# Redesigning a minibinder for 2,3,4,5-tetrahydropyridine-2,6-dicarboxylate N-acetyltransferase

The target is 2,3,4,5-tetrahydropyridine-2,6-dicarboxylate N-acetyltransferase.

Target sequence: MTIYSLDGHTPQLADDTWVAPDANLIGQVILEEGASVWFGATLRGDNEPITIGRGSNVQENCVMHTDMGYPLTVGENCTIGHKVMLHGCTLGNNTLIGMGATILNGAKIGNNCLIGAGALVTEGKEIPDGSLVMGAPGKVVRQLDDKALEAVTYGAVHYQENMRRYRDGLKEV

Starting binder sequence: GKKIRVYFNSDGLKIIVEADEDDDDDLTVTVYFDKDNDGDFKEINAMHFKGKFTEDEMRSLLAFARMVFDDNIPYLRR

Computed backbone of the complex, before any changes:
Amino acid sequence: MTIYSLDGHTPQLADDTWVAPDANLIGQVILEEGASVWFGATLRGDNEPITIGRGSNVQENCVMHTDMGYPLTVGENCTIGHKVMLHGCTLGNNTLIGMGATILNGAKIGNNCLIGAGALVTEGKEIPDGSLVMGAPGKVVRQLDDKALEAVTYGAVHYQENMRRYRDGLKEV
Amino acid sequence: GKKIRVYFNSDGLKIIVEADEDDDDDLTVTVYFDKDNDGDFKEINAMHFKGKFTEDEMRSLLAFARMVFDDNIPYLRR
């Protein structure tokens, strides 16, 4: 198991969660009901807490860390794509962070957002609800329509089912 | 105007990102799926975005759609 206590703090996993065998959770990490953390991810909650909201997925090789004064909060039904770097930021609900993106201290991403693959959201930036963000440095380029939001929701719901498939059926050989 | 298109096609899933180079109001991301593997592709999602897009921005939208739909093929076939 790759779940570690530090300084008297132990990660708190709610019901119906899953953490991949080689993911690393350290200290003040909270997984709410239905949340999942996938292979190779590292959530290091040794300064401020890291909270992964209900039904959110943290995909392969994501890295999460906090500085003092910068807690990390991921809202409900979020998708944190492969190899994403989150550092001391706040994400609203039903938001998708595209693979390889980086979100820095104090950034606040609203609800129903799509952060494009490889985008960089710099310190303290505030991204309004429903935004499509692209580039490094990231810019709000559009508002999402209902069908794009439907796709984001579909992805999160599937990962909730897929983590149960893995939790119940994954076997080392 | 000249149409610009990038696409992904694999495993019965087809995703087309398409814009008219001269028209700011008509970027689409359309997702088609051949659920029964019989060559009959059905539209399962169609997203619309306004404004100018570079080809790289269109490829970023393609990456998003692939992450959502291509990763979920087993779920789409149930």

All structures and effects on binding here are computed, and none has been tested experimentally.

## Trial 1

In terms of predicted binding, M to F at position 67 is a large step backward from the starting design, our first baseline. The methionine, on the binder's helix, lies against target G81, L96 and M99, whereas the phenylalanine variant cannot be placed reliably. A rigid benzene ring may be too bulky for this spot.

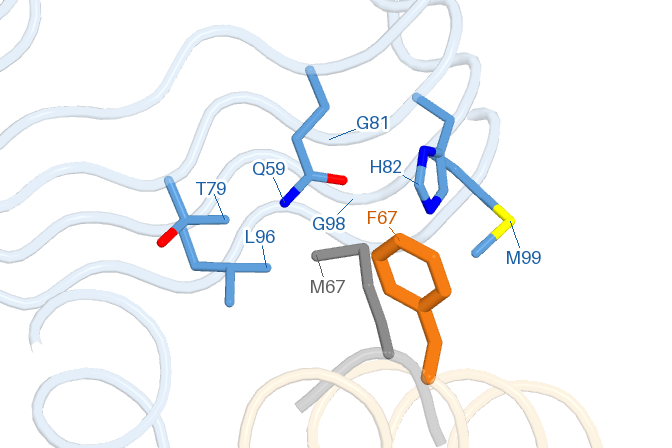
M to F at position 67, overlaid on the baseline's pose, with the old side chain gray, the new one orange, and target residues including G81, L96 and M99 blue. The close-ups each come from a single predicted structure, whose polar contacts are dashed; some don't hold up in repeat predictions, and the text doesn't count them.

## Trial 2

A to W at position 63 registers as making little difference to predicted affinity. This helix alanine only grazes target A117. Tryptophan reaches target M99, but binder M67 loses its own contact with that residue, so one interaction seems to replace another. The baseline keeps alanine.

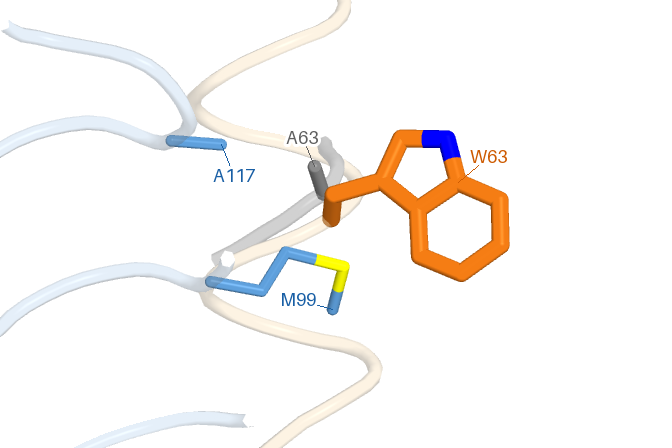
A to W at position 63, beside target M99 and A117.

## Trial 3

Next is P to Y at position 74, and predicted affinity improves. The proline has no consistent target contact, and the tyrosine merely brushes target R165, which hardly explains the gain. Proline lacks the backbone NH that helices use for hydrogen bonding, so replacing it may steady the binder's helix. This becomes the baseline.

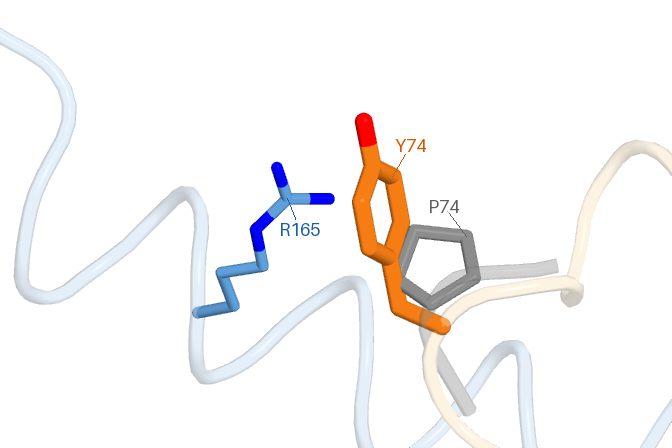
P to Y at position 74, near target R165.

## Trial 4

With A to E at position 46, predicted binding goes down sharply. Either side chain, on the binder's fourth strand, makes only glancing contact with target K147, and elsewhere binder D71 actually gains a hydrogen bond to target Y159. The contacts do not explain the loss, and the change is set aside.

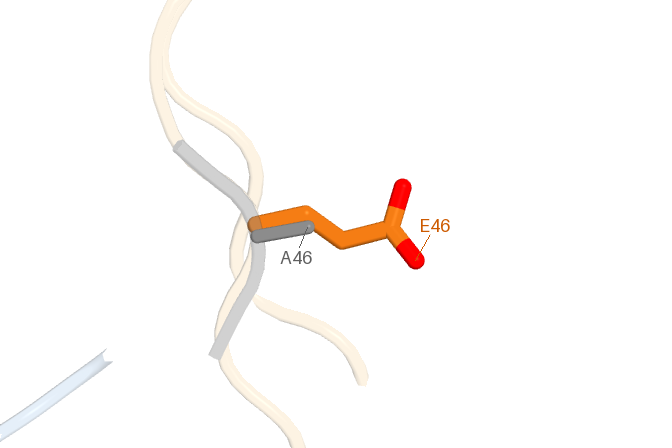
A to E at position 46, with no target residue close enough to draw.

## Trial 5

For modelled binding, F to T at position 49 is a major setback. The phenylalanine extends from the fourth strand onto target L132, and with threonine there is no dependable model of the complex. A small polar side chain probably cannot replace the ring's hydrophobic packing. F49 stays.

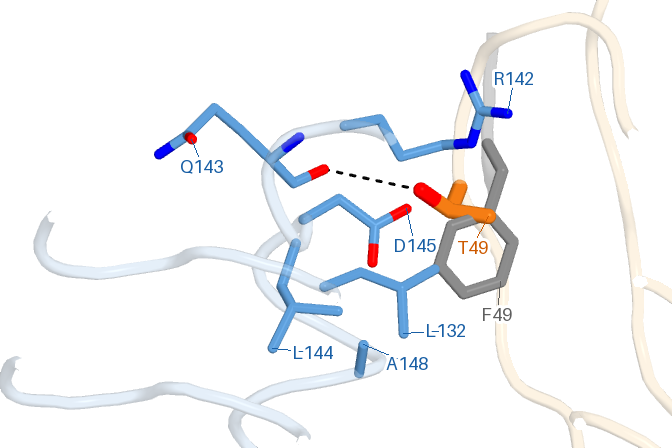
F to T at position 49, among target residues including L132, L144 and A148.

## Trial 6

R to Y at position 78 points to a large loss in predicted affinity. The binder's terminal arginine forms a salt bridge with target E161. Tyrosine has no positive charge to offer, and the variant's placement becomes uncertain. That suggests the charge pair matters even in a loop, and arginine is retained.

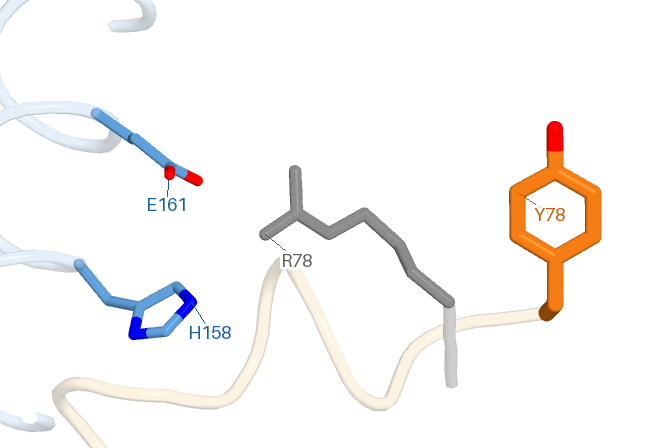
R to Y at position 78, overlaid on the baseline's pose beside target H158 and E161.

## Trial 7

On changing D to L at position 71, predicted affinity worsens greatly. The aspartate reaches from the helix to hydrogen-bond with target H82. Leucine branches similarly but cannot make that bond, and no convincing bound arrangement emerges. The site appears to want a polar partner, and the baseline stands.

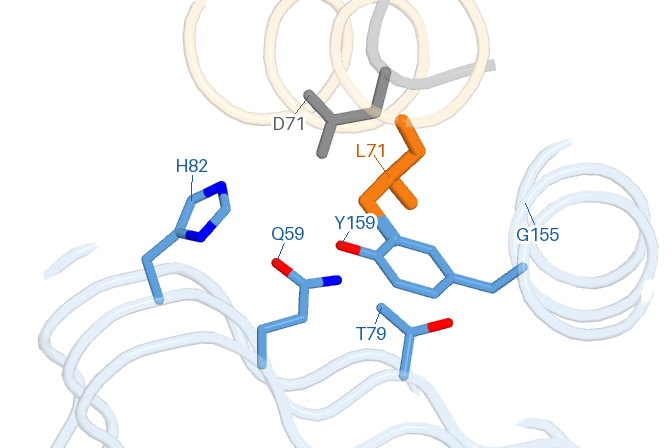
D to L at position 71, with target Q59, H82 and Y159 nearby.

## Trial 8

Three changes come together, E to I at position 57, F to I at position 69 and Y to H at position 75, and computed binding falls steeply. In the baseline's helix, E57 rests on target M134, and F69 on target A151 and Y154. Binder Y75 lies against target H158, E161 and N162, with a hydrogen bond to the N162 backbone. The variant cannot be positioned with confidence, so I cannot say which contacts fail or which change is responsible. None is kept.

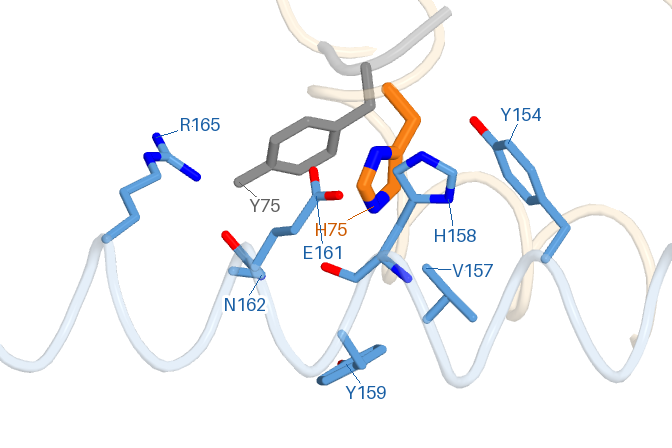
Y to H at position 75, overlaid on the baseline's pose near target H158, E161 and N162.

## Trial 9

As predicted binding goes, E to L at position 57 is a step down from the baseline. Leucine keeps the glutamate's contact with target M134 and adds target R142, but binder L61, one helical turn along, loses target L132 and M134. The new packing may come at that neighbor's expense, and removing a negative charge near an arginine could also cost something. E57 remains.

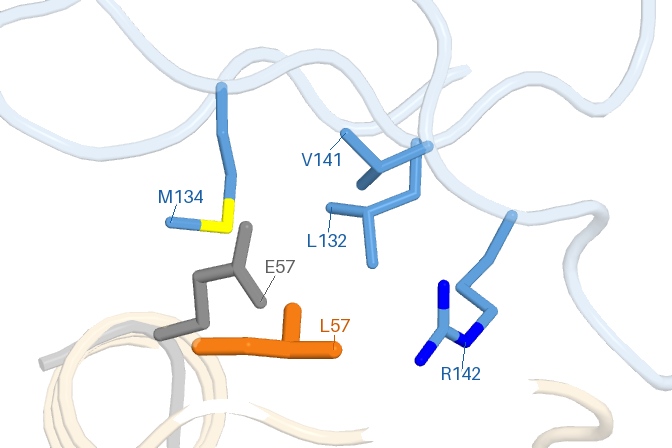
E to L at position 57, facing target L132, M134, V141 and R142.

## Trial 10

L to A at position 76 signals a severe drop in expected affinity. The leucine, late in the helix, leans on target Y154, and trimming it to a methyl group leaves no well-defined docking arrangement. Alanine is probably too short to cover the aromatic ring, so the baseline keeps L76.

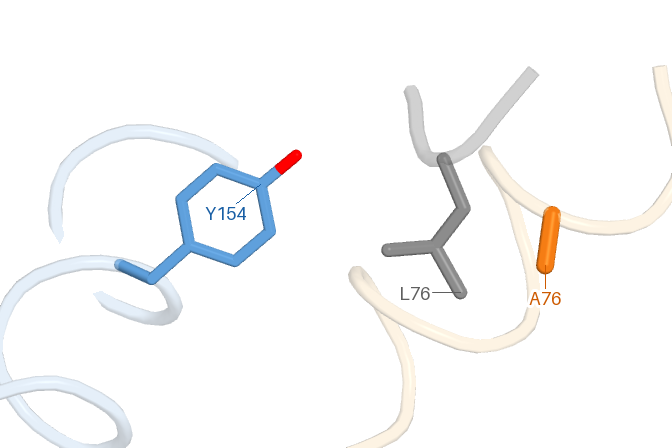
L to A at position 76, next to target Y154.

## Trial 11

Then comes Y to A at position 75, and modelled affinity improves. Alanine still touches target H158 but gives up the tyrosine's packing against target E161 and N162, along with its hydrogen bond to the N162 backbone. Losing contacts does not itself explain a gain. Perhaps the ring crowds the target's helix, or alanine stabilizes the binder's own. A75 joins the baseline.

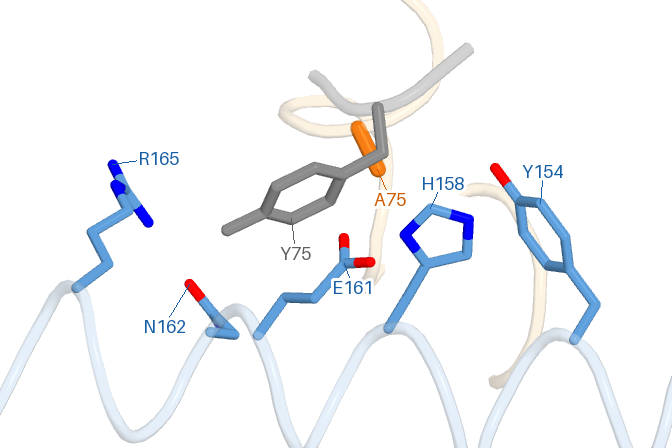
Y to A at position 75, opposite target H158, E161 and N162.

## Trial 12

With N to H at position 45, A to E at position 46 and A to W at position 63 together, predicted binding goes up. On the strand, H45 preserves the asparagine's hydrogen bond to the backbone of target K147 and adds packing against that residue, while E46 only skims it, as alanine does. On the helix, W63 turns a marginal contact with target M99 into fuller packing.

Elsewhere, binder M67, D71 and Y74 gain packing against target G98, Y159 and E161, respectively, and binder H48 loses its backbone hydrogen bond to target D145. All three changes enter the baseline. It is tempting to credit H45, since on earlier baselines E46 alone is strongly unfavorable and W63 alone is neutral, but H45 is never tried separately.

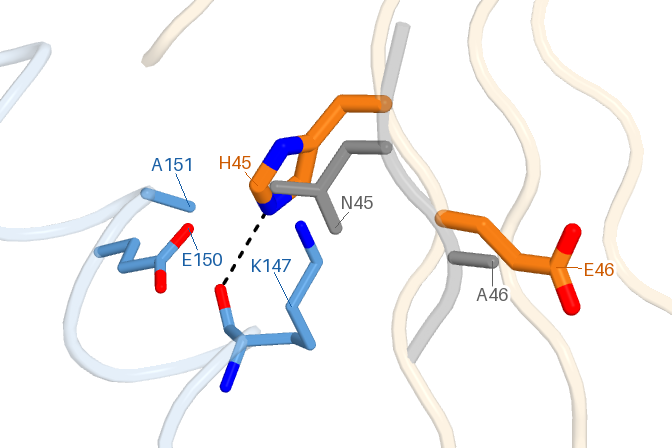
N to H at position 45 and A to E at position 46, near target K147, E150 and A151.

## Trial 13

In predicted binding, N to K at position 72 falls far behind the baseline. This helix asparagine sits against target H158 and Y159, while lysine contacts target Y154 and H158. Binder H48 recovers its backbone bond to target D145, but binder F64 loses target A151, and binder M67 loses target G98 and M99. The longer, charged side chain may disturb how the helix seats. N72 stays.

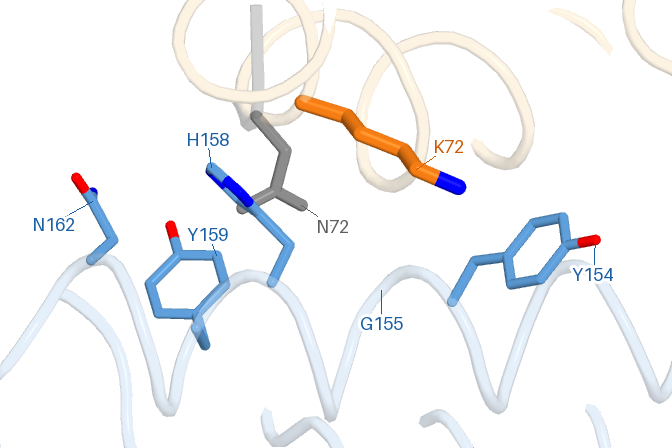
N to K at position 72, beside target Y154, H158 and Y159.

## Trial 14

H to A at position 48 reads as roughly neutral for predicted affinity. Both residues make only faint contact with target D145, and binder F64 loses its contact with target A151 without evident cost. The side chain at this strand position seems to contribute little, and the baseline keeps histidine.

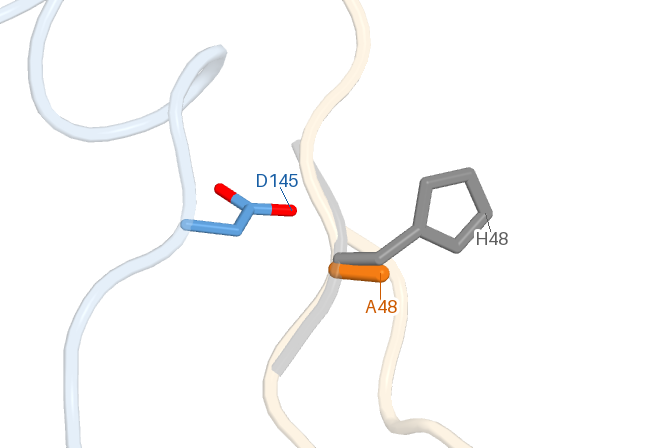
H to A at position 48, near target D145.

## Trial 15

For M to H at position 67, computed affinity improves. Histidine retains the methionine's contacts with target G81 and M99, gives up L96 and G98, and both packs against and hydrogen-bonds to target Q59. Compare phenylalanine, which fares so poorly here in the starting design. A smaller ring with polar nitrogens plausibly suits a site bordered by glutamine better than a purely hydrophobic one does. H67 is carried forward.

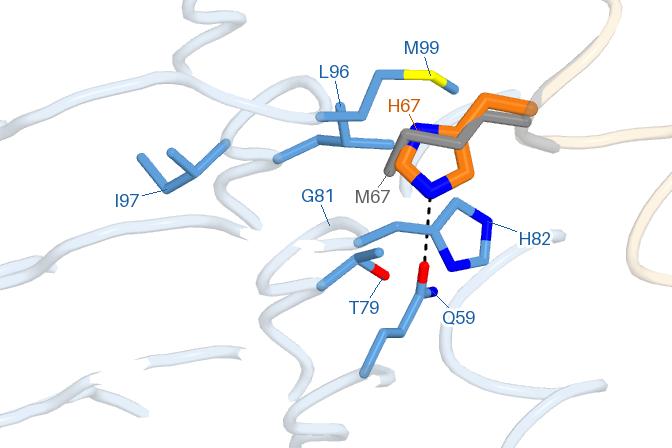
M to H at position 67, surrounded by target residues including Q59, G81 and M99.

## Trial 16

With R to K at position 78, predicted binding stays about where it is. Lysine maintains the salt bridge to target E161, and binder S60 picks up a contact with target M134. Set beside the tyrosine result, this suggests that positive charge matters more here than arginine's particular shape. The baseline retains R78.

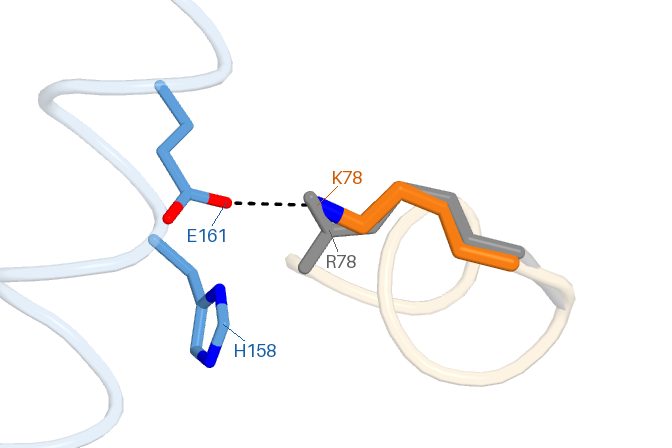
R to K at position 78, alongside target H158 and E161.

## Trial 17

Judged by modelled binding, D to S at position 71 is a step backward. The aspartate hydrogen-bonds to target H82 and Y159 and also packs against Y159. Serine instead makes a backbone hydrogen bond with target N162, and binder N72 loses its contact with target Y159. With leucine also unfavorable, the site probably needs both the reach and the hydrogen-bond acceptors of aspartate. D71 is kept.

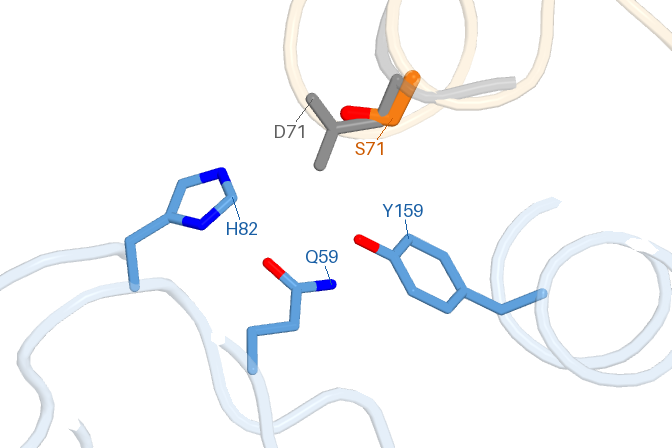
D to S at position 71, near target Q59, H82 and Y159.

## The resulting design

The best design overall comes from trial 15 and is predicted to bind far better than the starting one, with a confidently modelled interface. It carries N to H at position 45, A to E at position 46, A to W at position 63, M to H at position 67, P to Y at position 74 and Y to A at position 75.

Final binder sequence: GKKIRVYFNSDGLKIIVEADEDDDDDLTVTVYFDKDNDGDFKEIHEMHFKGKFTEDEMRSLLWFARHVFDDNIYALRR

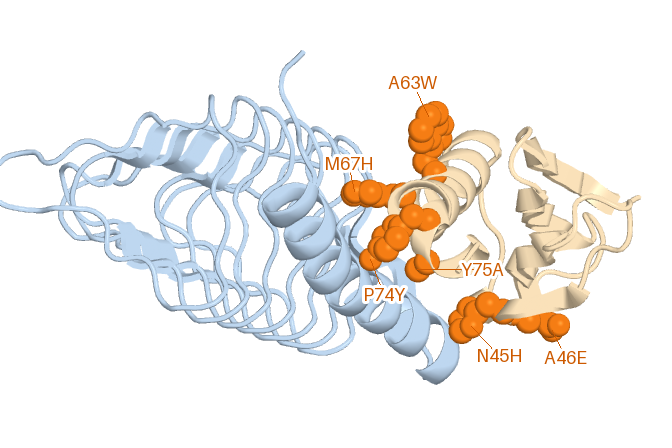
The whole final complex, with the target pale blue, the binder pale orange, and side chains that differ from the start shown as orange spheres.

## What this target wants from a binder

The predictions favor a strand and a helix sharing a largely hydrophobic interface. On the strand, binder H45 and M47 meet target K147, while the aromatic F49 covers target L132, L144 and A148. Binder K50 and K52 add backbone hydrogen bonds to target R142. Along the helix, the binder's hydrophobic L61, W63, F64, V68 and F69 cover a target surface that includes L96, M99, L114, M134 and Y154, though most of these positions are never varied alone.

Around that core, the models prefer specific polar partners: histidine at 67 for target Q59, aspartate at 71 for target H82 and Y159, a compact asparagine at 72, and a positive charge at 78 for target E161. They also favor a small residue at 75 and tyrosine at 74, which in the final model hydrogen-bonds to the backbone of target H158 and N162.

The predictions argue against shrinking binder F49 or L76, or placing phenylalanine at 67, leucine at 57, leucine or serine at 71, lysine at 72, proline at 74 or tyrosine at 78. Context matters too: glutamate at 46 is strongly disfavored alone, yet belongs to a favored combination.